Shaping a minibinder for a phage tail terminator

The target is a tail terminator protein, or possibly one domain of it, from an unclassified Caudoviricetes phage. Its binding site combines the start of a helix with neighboring loops and strands, and offers both acidic and nonpolar side chains.

Target sequence: MVVVKDETPYANIELVLMEFLKTFGETDTVVPPDGVKGIQINRMAGEPDDGLTDYPRVRVLVYDDDYVEAQRTAEKIRQRIYTLDNGGHIVMPPEADVDLAGKTVLFDTARGDVPPENEAYPNPERVQVSGYYAFSLRRPN

Starting binder, 64 residues: MDFPDFDLDDPIDRLFARALAVVARRPEQFSARSLRRLLRSAEKHGATPRARAALRRYLRRFER

Structure prediction before any mutation:
Amino acid sequence: MVVVKDETPYANIELVLMEFLKTFGETDTVVPPDGVKGIQINRMAGEPDDGLTDYPRVRVLVYDDDYVEAQRTAEKIRQRIYTLDNGGHIVMPPEADVDLAGKTVLFDTARGDVPPENEAYPNPERVQVSGYYAFSLRRPN
Amino acid sequence: MDFPDFDLDDPIDRLFARALAVVARRPEQFSARSLRRLLRSAEKHGATPRARAALRRYLRRFER
Repeated sequence: MVVVKDETPYANIELVLMEFLKTFGETDTVVPPDGVKGIQINRMAGEPDDGLTDYPRVRVLVYDDDYVEAQRTAEKIRQRIYTLDNGGHIVMPPEADVDLAGKTVLFDTARGDVPPENEAYPNPERVQVSGYYAFSLRRPN
Repeated sequence: MDFPDFDLDDPIDRLFARALAVVARRPEQFSARSLRRLLRSAEKHGATPRARAALRRYLRRFER
């Protein structure tokens, strides 16, 4: 038998990034109400895991009333995400989700595809600036 | 596609050149209202007069 070395669930990357990015505004996985600023974080299709490392791809959408302000926030988010590259980590607070509380989430890589761009999805009538990020990360702790 | 009316040494003009490039690649996904919001933001943040004029010209083509 190959011993199952670690049964700890992979970190829920949406919850991790909601915590990590909350200093820039209200974070959630859902679209904020019309006229309300926010940061929407959703896991997209990524690469299959290899049993040790998870490979999520994440969309981060910044909602603001003004395009320049949305771009500024999105760029600050991009730079903060890049601090996780090459062995960055996040220590989750004790009040976090039970699978994350008090644990360290260690990143191998954190990469962006393109600089933040204005986005028509989900609502072309709103100011929305998107960033897409690919991560590789170990199980928490 | 370059937008020669934008001063790419000016960080505000650079942002609007990029925004317009995205709209130009996928015009069917945006609306005239999207362009008006971009123009309003460009005026608020002091994009150059040539950049603002280029956004207005593009908006007019978009509304046709």

Everything said here about structure and binding comes from computed predictions rather than measurement. Each mutant is made from, and compared with, the best design so far, called the template.

The starting binder uses two helices and the loop between them. Its L15, F16, A19, L38, S41 and H45 gather around target D66, Y67 and V68, while its residues from V22 to R37 meet the target stretch from E117 to V127.

What does F to I at position 16, in the binder's first helix, do? Predicted affinity falls. F16 rests against target Y67 and V68, whereas isoleucine reaches only Y67, and binder L15 also loses its contact with V68 and its backbone hydrogen bond to Y67. The smaller, branched side chain probably covers this patch less well.

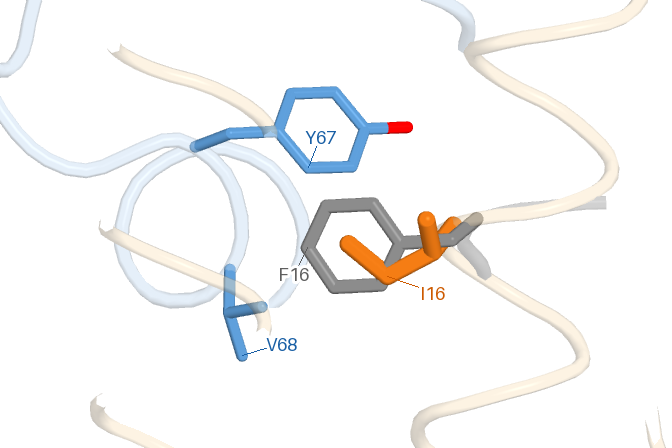
F to I at position 16 beside target Y67 and V68, with the old side chain gray, the new one orange and target residues blue. In every panel, a dashed line is a polar contact in that particular model; the description keeps to bonds found in a majority of the models.

How does the binder respond to L to W at position 15 with R to M at position 37? It is predicted to bind much worse. In the template, L15 lies against target V68 and Q71, and R37, in the second helix, hydrogen-bonds to the backbone of target E125. The mutant cannot be placed reliably, so tryptophan's bulk and the loss of arginine's polar tip remain only suspects.

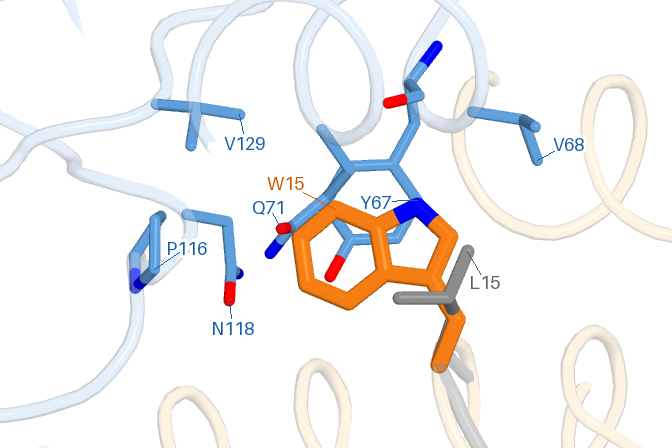
L to W at position 15, overlaid on the earlier design's pose, near target Y67, V68 and Q71.

What happens in the binder's loop with R to K at position 26 and F to M at position 30? Predicted affinity falls sharply. R26 forms a salt bridge with target E117, and F30 leans on target E119 and A120. The replacements keep the charge and the nonpolar character, yet no dependable binding position emerges. Shape may matter here, though neither substitution is tested alone.

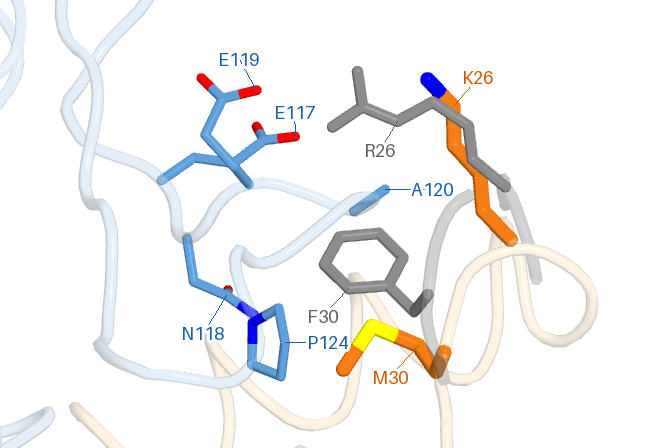
R to K at position 26 and F to M at position 30, with target E117, E119 and A120.

What is the effect of V to H at position 22? This substitution is predicted to be strongly deleterious. V22 sits in the first helix against target E117 and N118. With histidine, the model leaves the binder's placement uncertain, which suggests that a larger, more polar side chain suits this spot poorly.

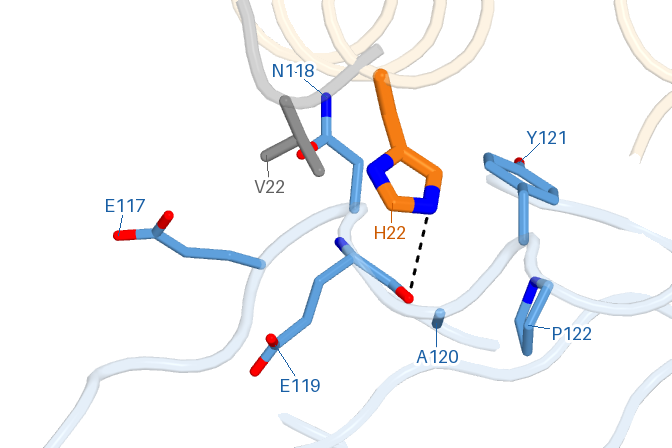
V to H at position 22 near target E117 and N118.

What about R to E at position 18 together with R to K at position 37? The pair is predicted to be neutral. Binder R18 only grazes target P115, P116 and N118, and glutamate makes no lasting contact. K37 gives up the hydrogen bond to the E125 backbone but stays on target V127 and forms a salt bridge with target D65, while approaching the like-charged target R126. Gains and losses may roughly cancel.

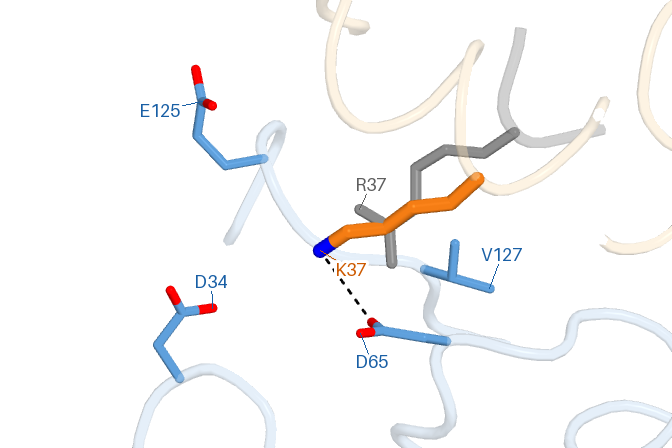
R to K at position 37 among target D65, E125 and V127.

How do R to P at position 26 and K to E at position 44 fare? The mutant is predicted to bind far worse, and its position on the target is unresolved. Proline cannot make R26's salt bridge to target E117, and it restricts the loop backbone. Binder K44 only brushes target D66, but glutamate would bring a negative charge near that aspartate. Either could contribute.

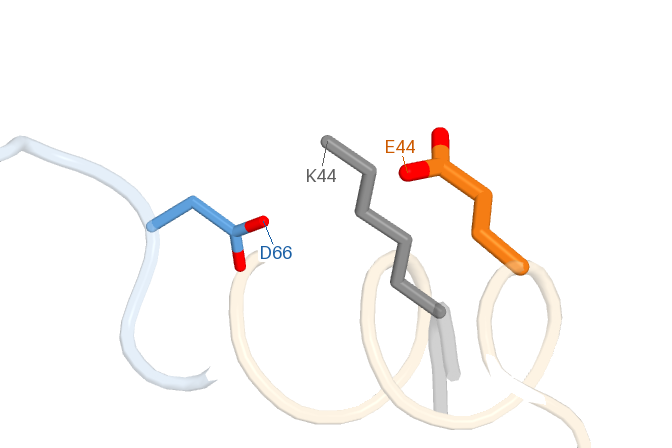
K to E at position 44 beside target D66.

What follows from F to L at position 16 with F to W at position 30? Predicted affinity drops steeply. The template's phenylalanines cover different patches, F16 at target Y67 and V68, and F30 at target E119 and A120. One side chain shrinks and the other grows, and no trustworthy complex results. The earlier isoleucine mutant casts suspicion on position 16, without settling the matter.

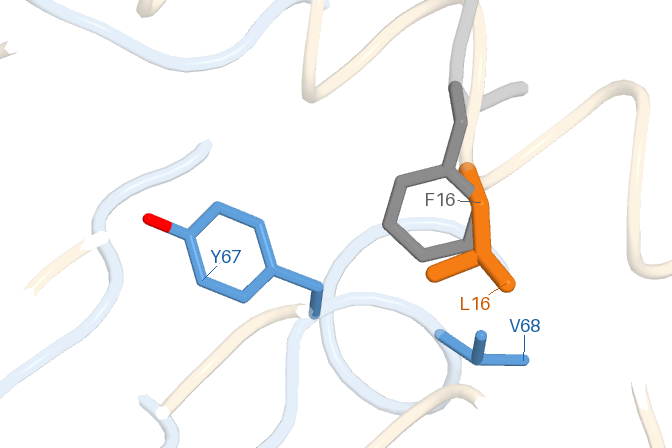
F to L at position 16 next to target Y67 and V68.

Next, what of S to I at position 41 and H to V at position 45, both in the second helix? Together they are predicted to be very harmful. S41 hydrogen-bonds to target D66 and the backbone of Y67 and V68, and H45 also bonds to D66. The mutant has no reliable docked position. Its nonpolar side chains cannot supply those bonds, a plausible cause of the loss.

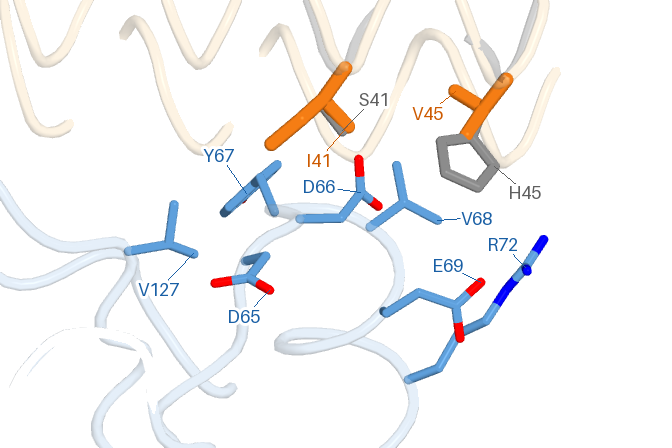
S to I at position 41 and H to V at position 45, overlaid on the earlier design's pose, near target D66, Y67 and V68.

What comes of R to H at position 25 and R to Y at position 37? The binder is predicted to bind worse. H25 loses arginine's salt bridge to target E117, and nearby binder V22 slips off E117 and N118. Y37 touches target D65 and V127 but lacks the hydrogen bond to the E125 backbone. Removing positive charges from this acidic surface may be part of the cost.

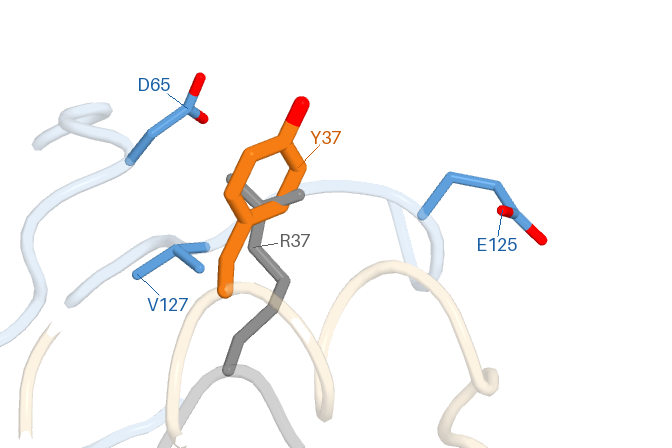
R to Y at position 37 with target D65, E125 and V127.

What does S to H at position 34, in the second helix, bring? Predicted affinity rises. Serine hydrogen-bonds to the backbone of target P124, whereas histidine bonds to target N118 and the backbone of R126. Binder S31 takes over the P124 bond, and binder K44 gains a salt bridge with target D66. The larger polar ring seems to span this gap better, and the mutant becomes the template.

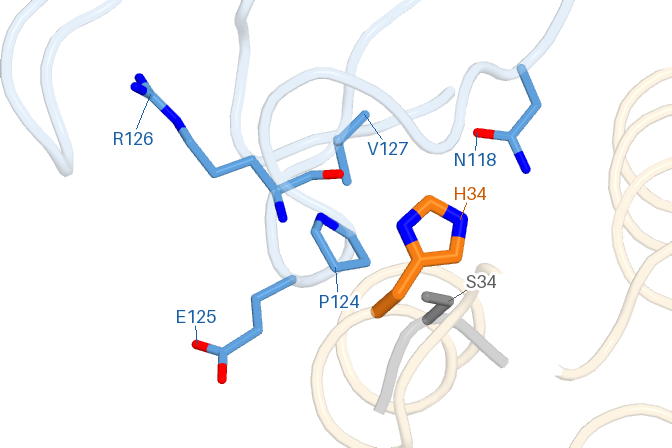
S to H at position 34 among target N118, P124 and R126.

How does the new template take L to A at position 38 with H to F at position 45? It is predicted to bind much worse, with no convincing placement on the target. Alanine shortens the side chain that rests on target Y67, and phenylalanine cannot reproduce the hydrogen bond from H45 to target D66. Their separate costs are unknown.

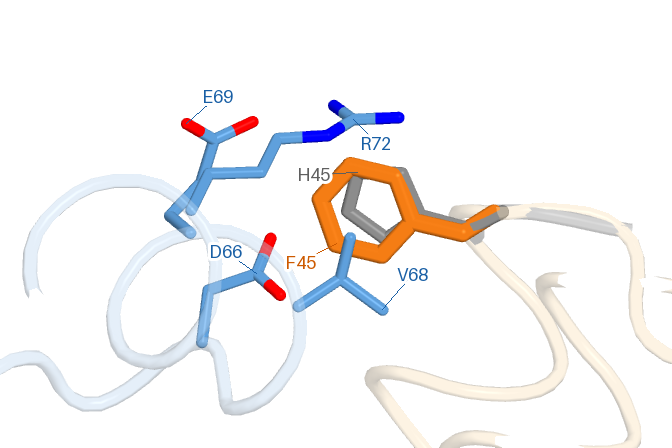
H to F at position 45, overlaid on the earlier design's pose, near target D66, V68 and E69.

What is the result of F to A at position 16 and S to N at position 31? Predicted affinity falls a long way. A16 no longer reaches target Y67 or V68, and binder L15 again loses its V68 contact and its backbone bond to Y67. In the loop, N31 merely skims target P124, where serine made a hydrogen bond. New contacts, including a salt bridge from binder R18 to target E75, apparently do not compensate.

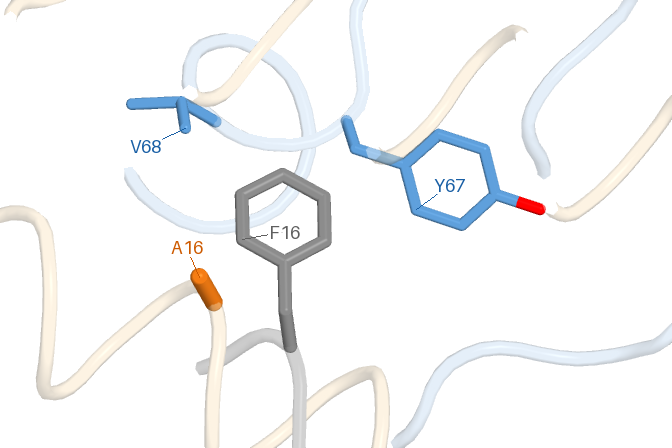
F to A at position 16 beside target Y67 and V68.

What about A to G at position 19 with E to R at position 43? The combination is predicted to be beneficial. A19 rests on target Y67, while G19 uses its backbone to hydrogen-bond with target Y67 and N118, perhaps because losing the methyl group lets the first helix come closer. Neither residue at position 43 keeps steady contact, though added positive charge could suit the acidic site from a distance. The credit cannot be divided, and both substitutions enter the template.

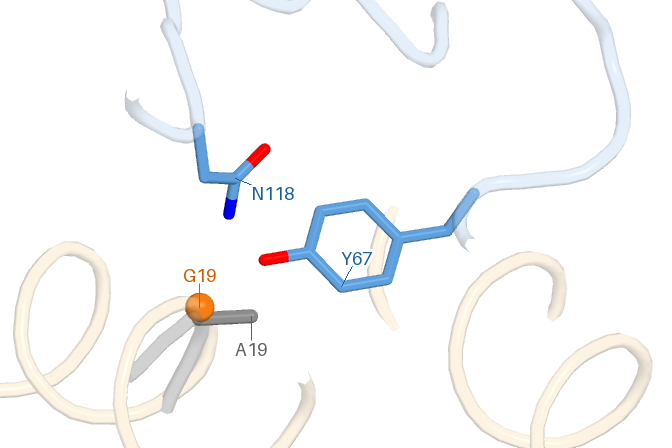
A to G at position 19 with target Y67 and N118.

Where do F to Y at position 16 and R to M at position 26 lead? They are predicted to be strongly deleterious. Y16 still lies on target Y67 and V68, and M26 gives up only a glancing contact with target N118, so these positions explain little directly. Binder S41, however, loses its hydrogen bonds to target D66 and the V68 backbone, hinting at a shift in how the second helix sits.

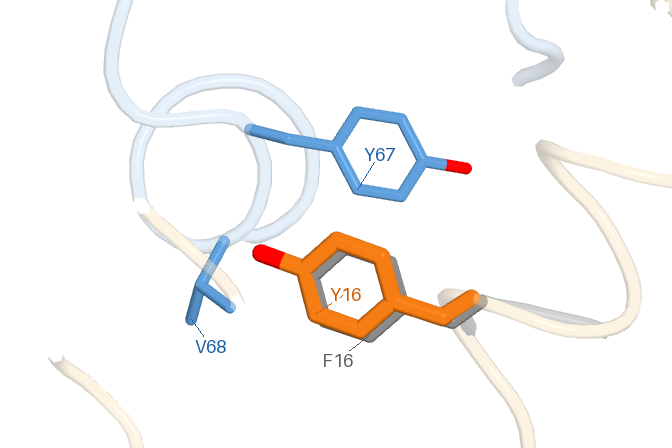
F to Y at position 16 next to target Y67 and V68.

How does V to E at position 22 behave? This mutant is predicted to bind worse. Glutamate keeps valine's contact with target N118 but puts a negative charge beside target E117, and binder R25 loses its salt bridge to that residue. Repulsion is a likely contributor and, taken with the histidine mutant, the result points to a small nonpolar side chain here.

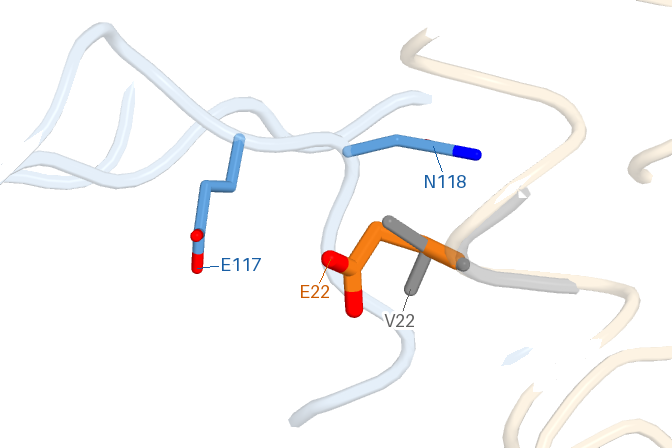
V to E at position 22 beside target E117 and N118.

What do P to E at position 11 and F to W at position 30 produce? Predicted affinity rises. P11, in the first helix, has no lasting target contact, but glutamate forms a salt bridge with target R72. The broader ring of W30 keeps target E119 and A120 and adds N118. Binder R18 gains a hydrogen bond to target Q71, while G19 and H34 lose theirs to N118. Either substitution may help, and both join the template. Tryptophan is thus acceptable here, although it was earlier part of the unfavorable pair with L16.

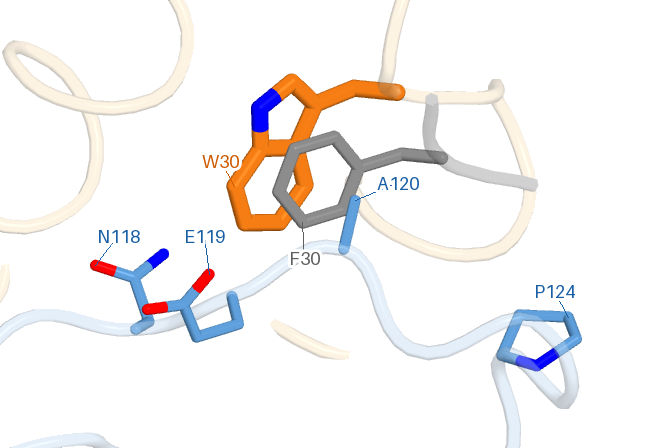
F to W at position 30 with target N118, E119 and A120.

What happens with E to A at position 11 and R to Y at position 33? The pair is predicted to be harmful. Alanine drops the salt bridge to target R72. Y33, in the second helix, still touches target P124 but trades arginine's salt bridge with target E125 for a hydrogen bond. Charge pairing probably matters at one or both sites.

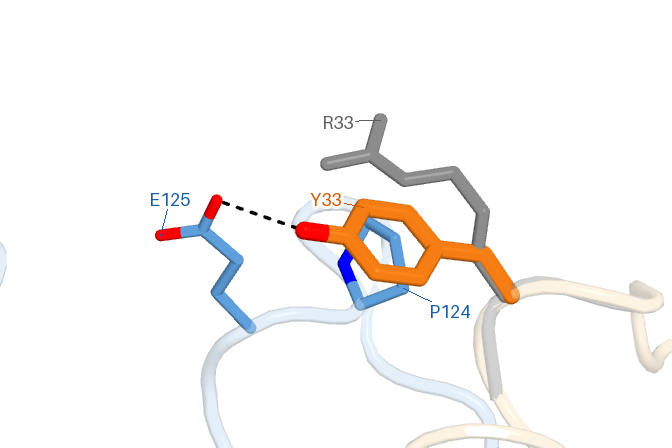
R to Y at position 33 beside target P124 and E125.

What does H to K at position 34 do? Predicted affinity falls sharply. In the current template, H34 nestles against target A120 and P124 and bonds to the backbone of Y121. Lysine keeps P124 but bonds to the backbones of E119 and R126 instead, and binder I12, R18 and V22 lose packing contacts. The ring's shape, rather than hydrogen bonding alone, appears to matter.

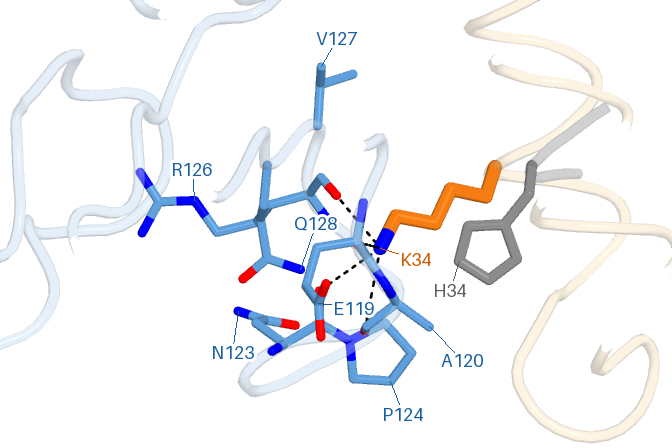
H to K at position 34 among target E119, A120, P124 and R126.

How does L to I at position 15 compare? The mutant is predicted to bind worse. Isoleucine keeps the backbone bond to target Y67 and the contacts with V68 and Q71, and even adds packing on Y67. Elsewhere, binder R18, R33 and H34 lose contact with target P115, P124 and A120, respectively, while other contacts form. These exchanges do not clearly explain the decline.

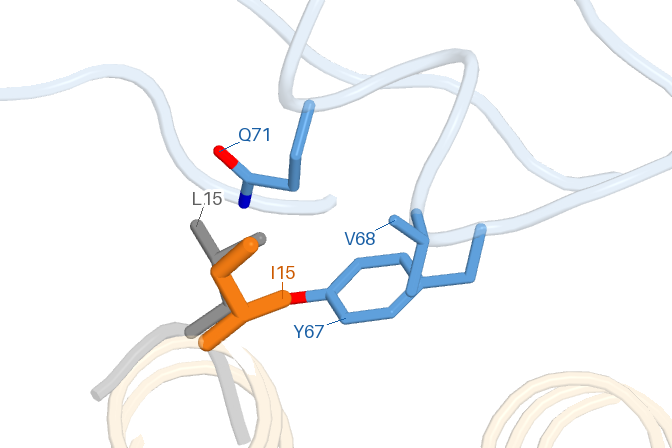
L to I at position 15 with target Y67, V68 and Q71.

The best design is therefore the template carrying E11, G19, W30, H34 and R43. It is predicted to bind far better than the starting binder, and its interface is modelled with confidence.

Its sequence: MDFPDFDLDDEIDRLFARGLAVVARRPEQWSARHLRRLLRSARKHGATPRARAALRRYLRRFER

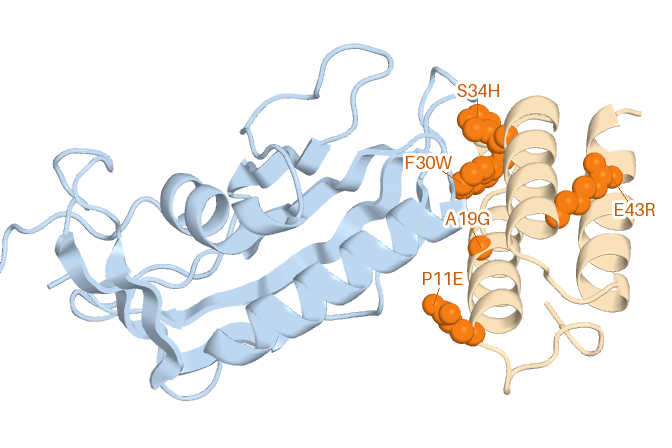
The whole final complex, with the target pale blue, the binder pale orange and side chains that differ from the start shown as orange spheres.

Around target Y67 and V68, the predictions favor nonpolar packing from binder L15 and F16, supported by I12 and L38, with glycine at position 19 offering its backbone. Target D66 is met by the hydrogen-bonding side chains of binder S41 and H45. Along the target stretch from E117 to V127, they favor a small nonpolar V22, a broad aromatic W30 and a histidine ring at position 34. Charges pair up around these patches, with binder E11 facing target R72, R25 facing E117, and R33 and R37 facing E125.

The clearest things to avoid, each predicted to weaken binding by itself, are isoleucine at position 15 or 16, histidine or glutamate at position 22, and lysine at position 34. On the weaker evidence of paired substitutions, the predictions also favor keeping R26 and keeping positions 41 and 45 polar.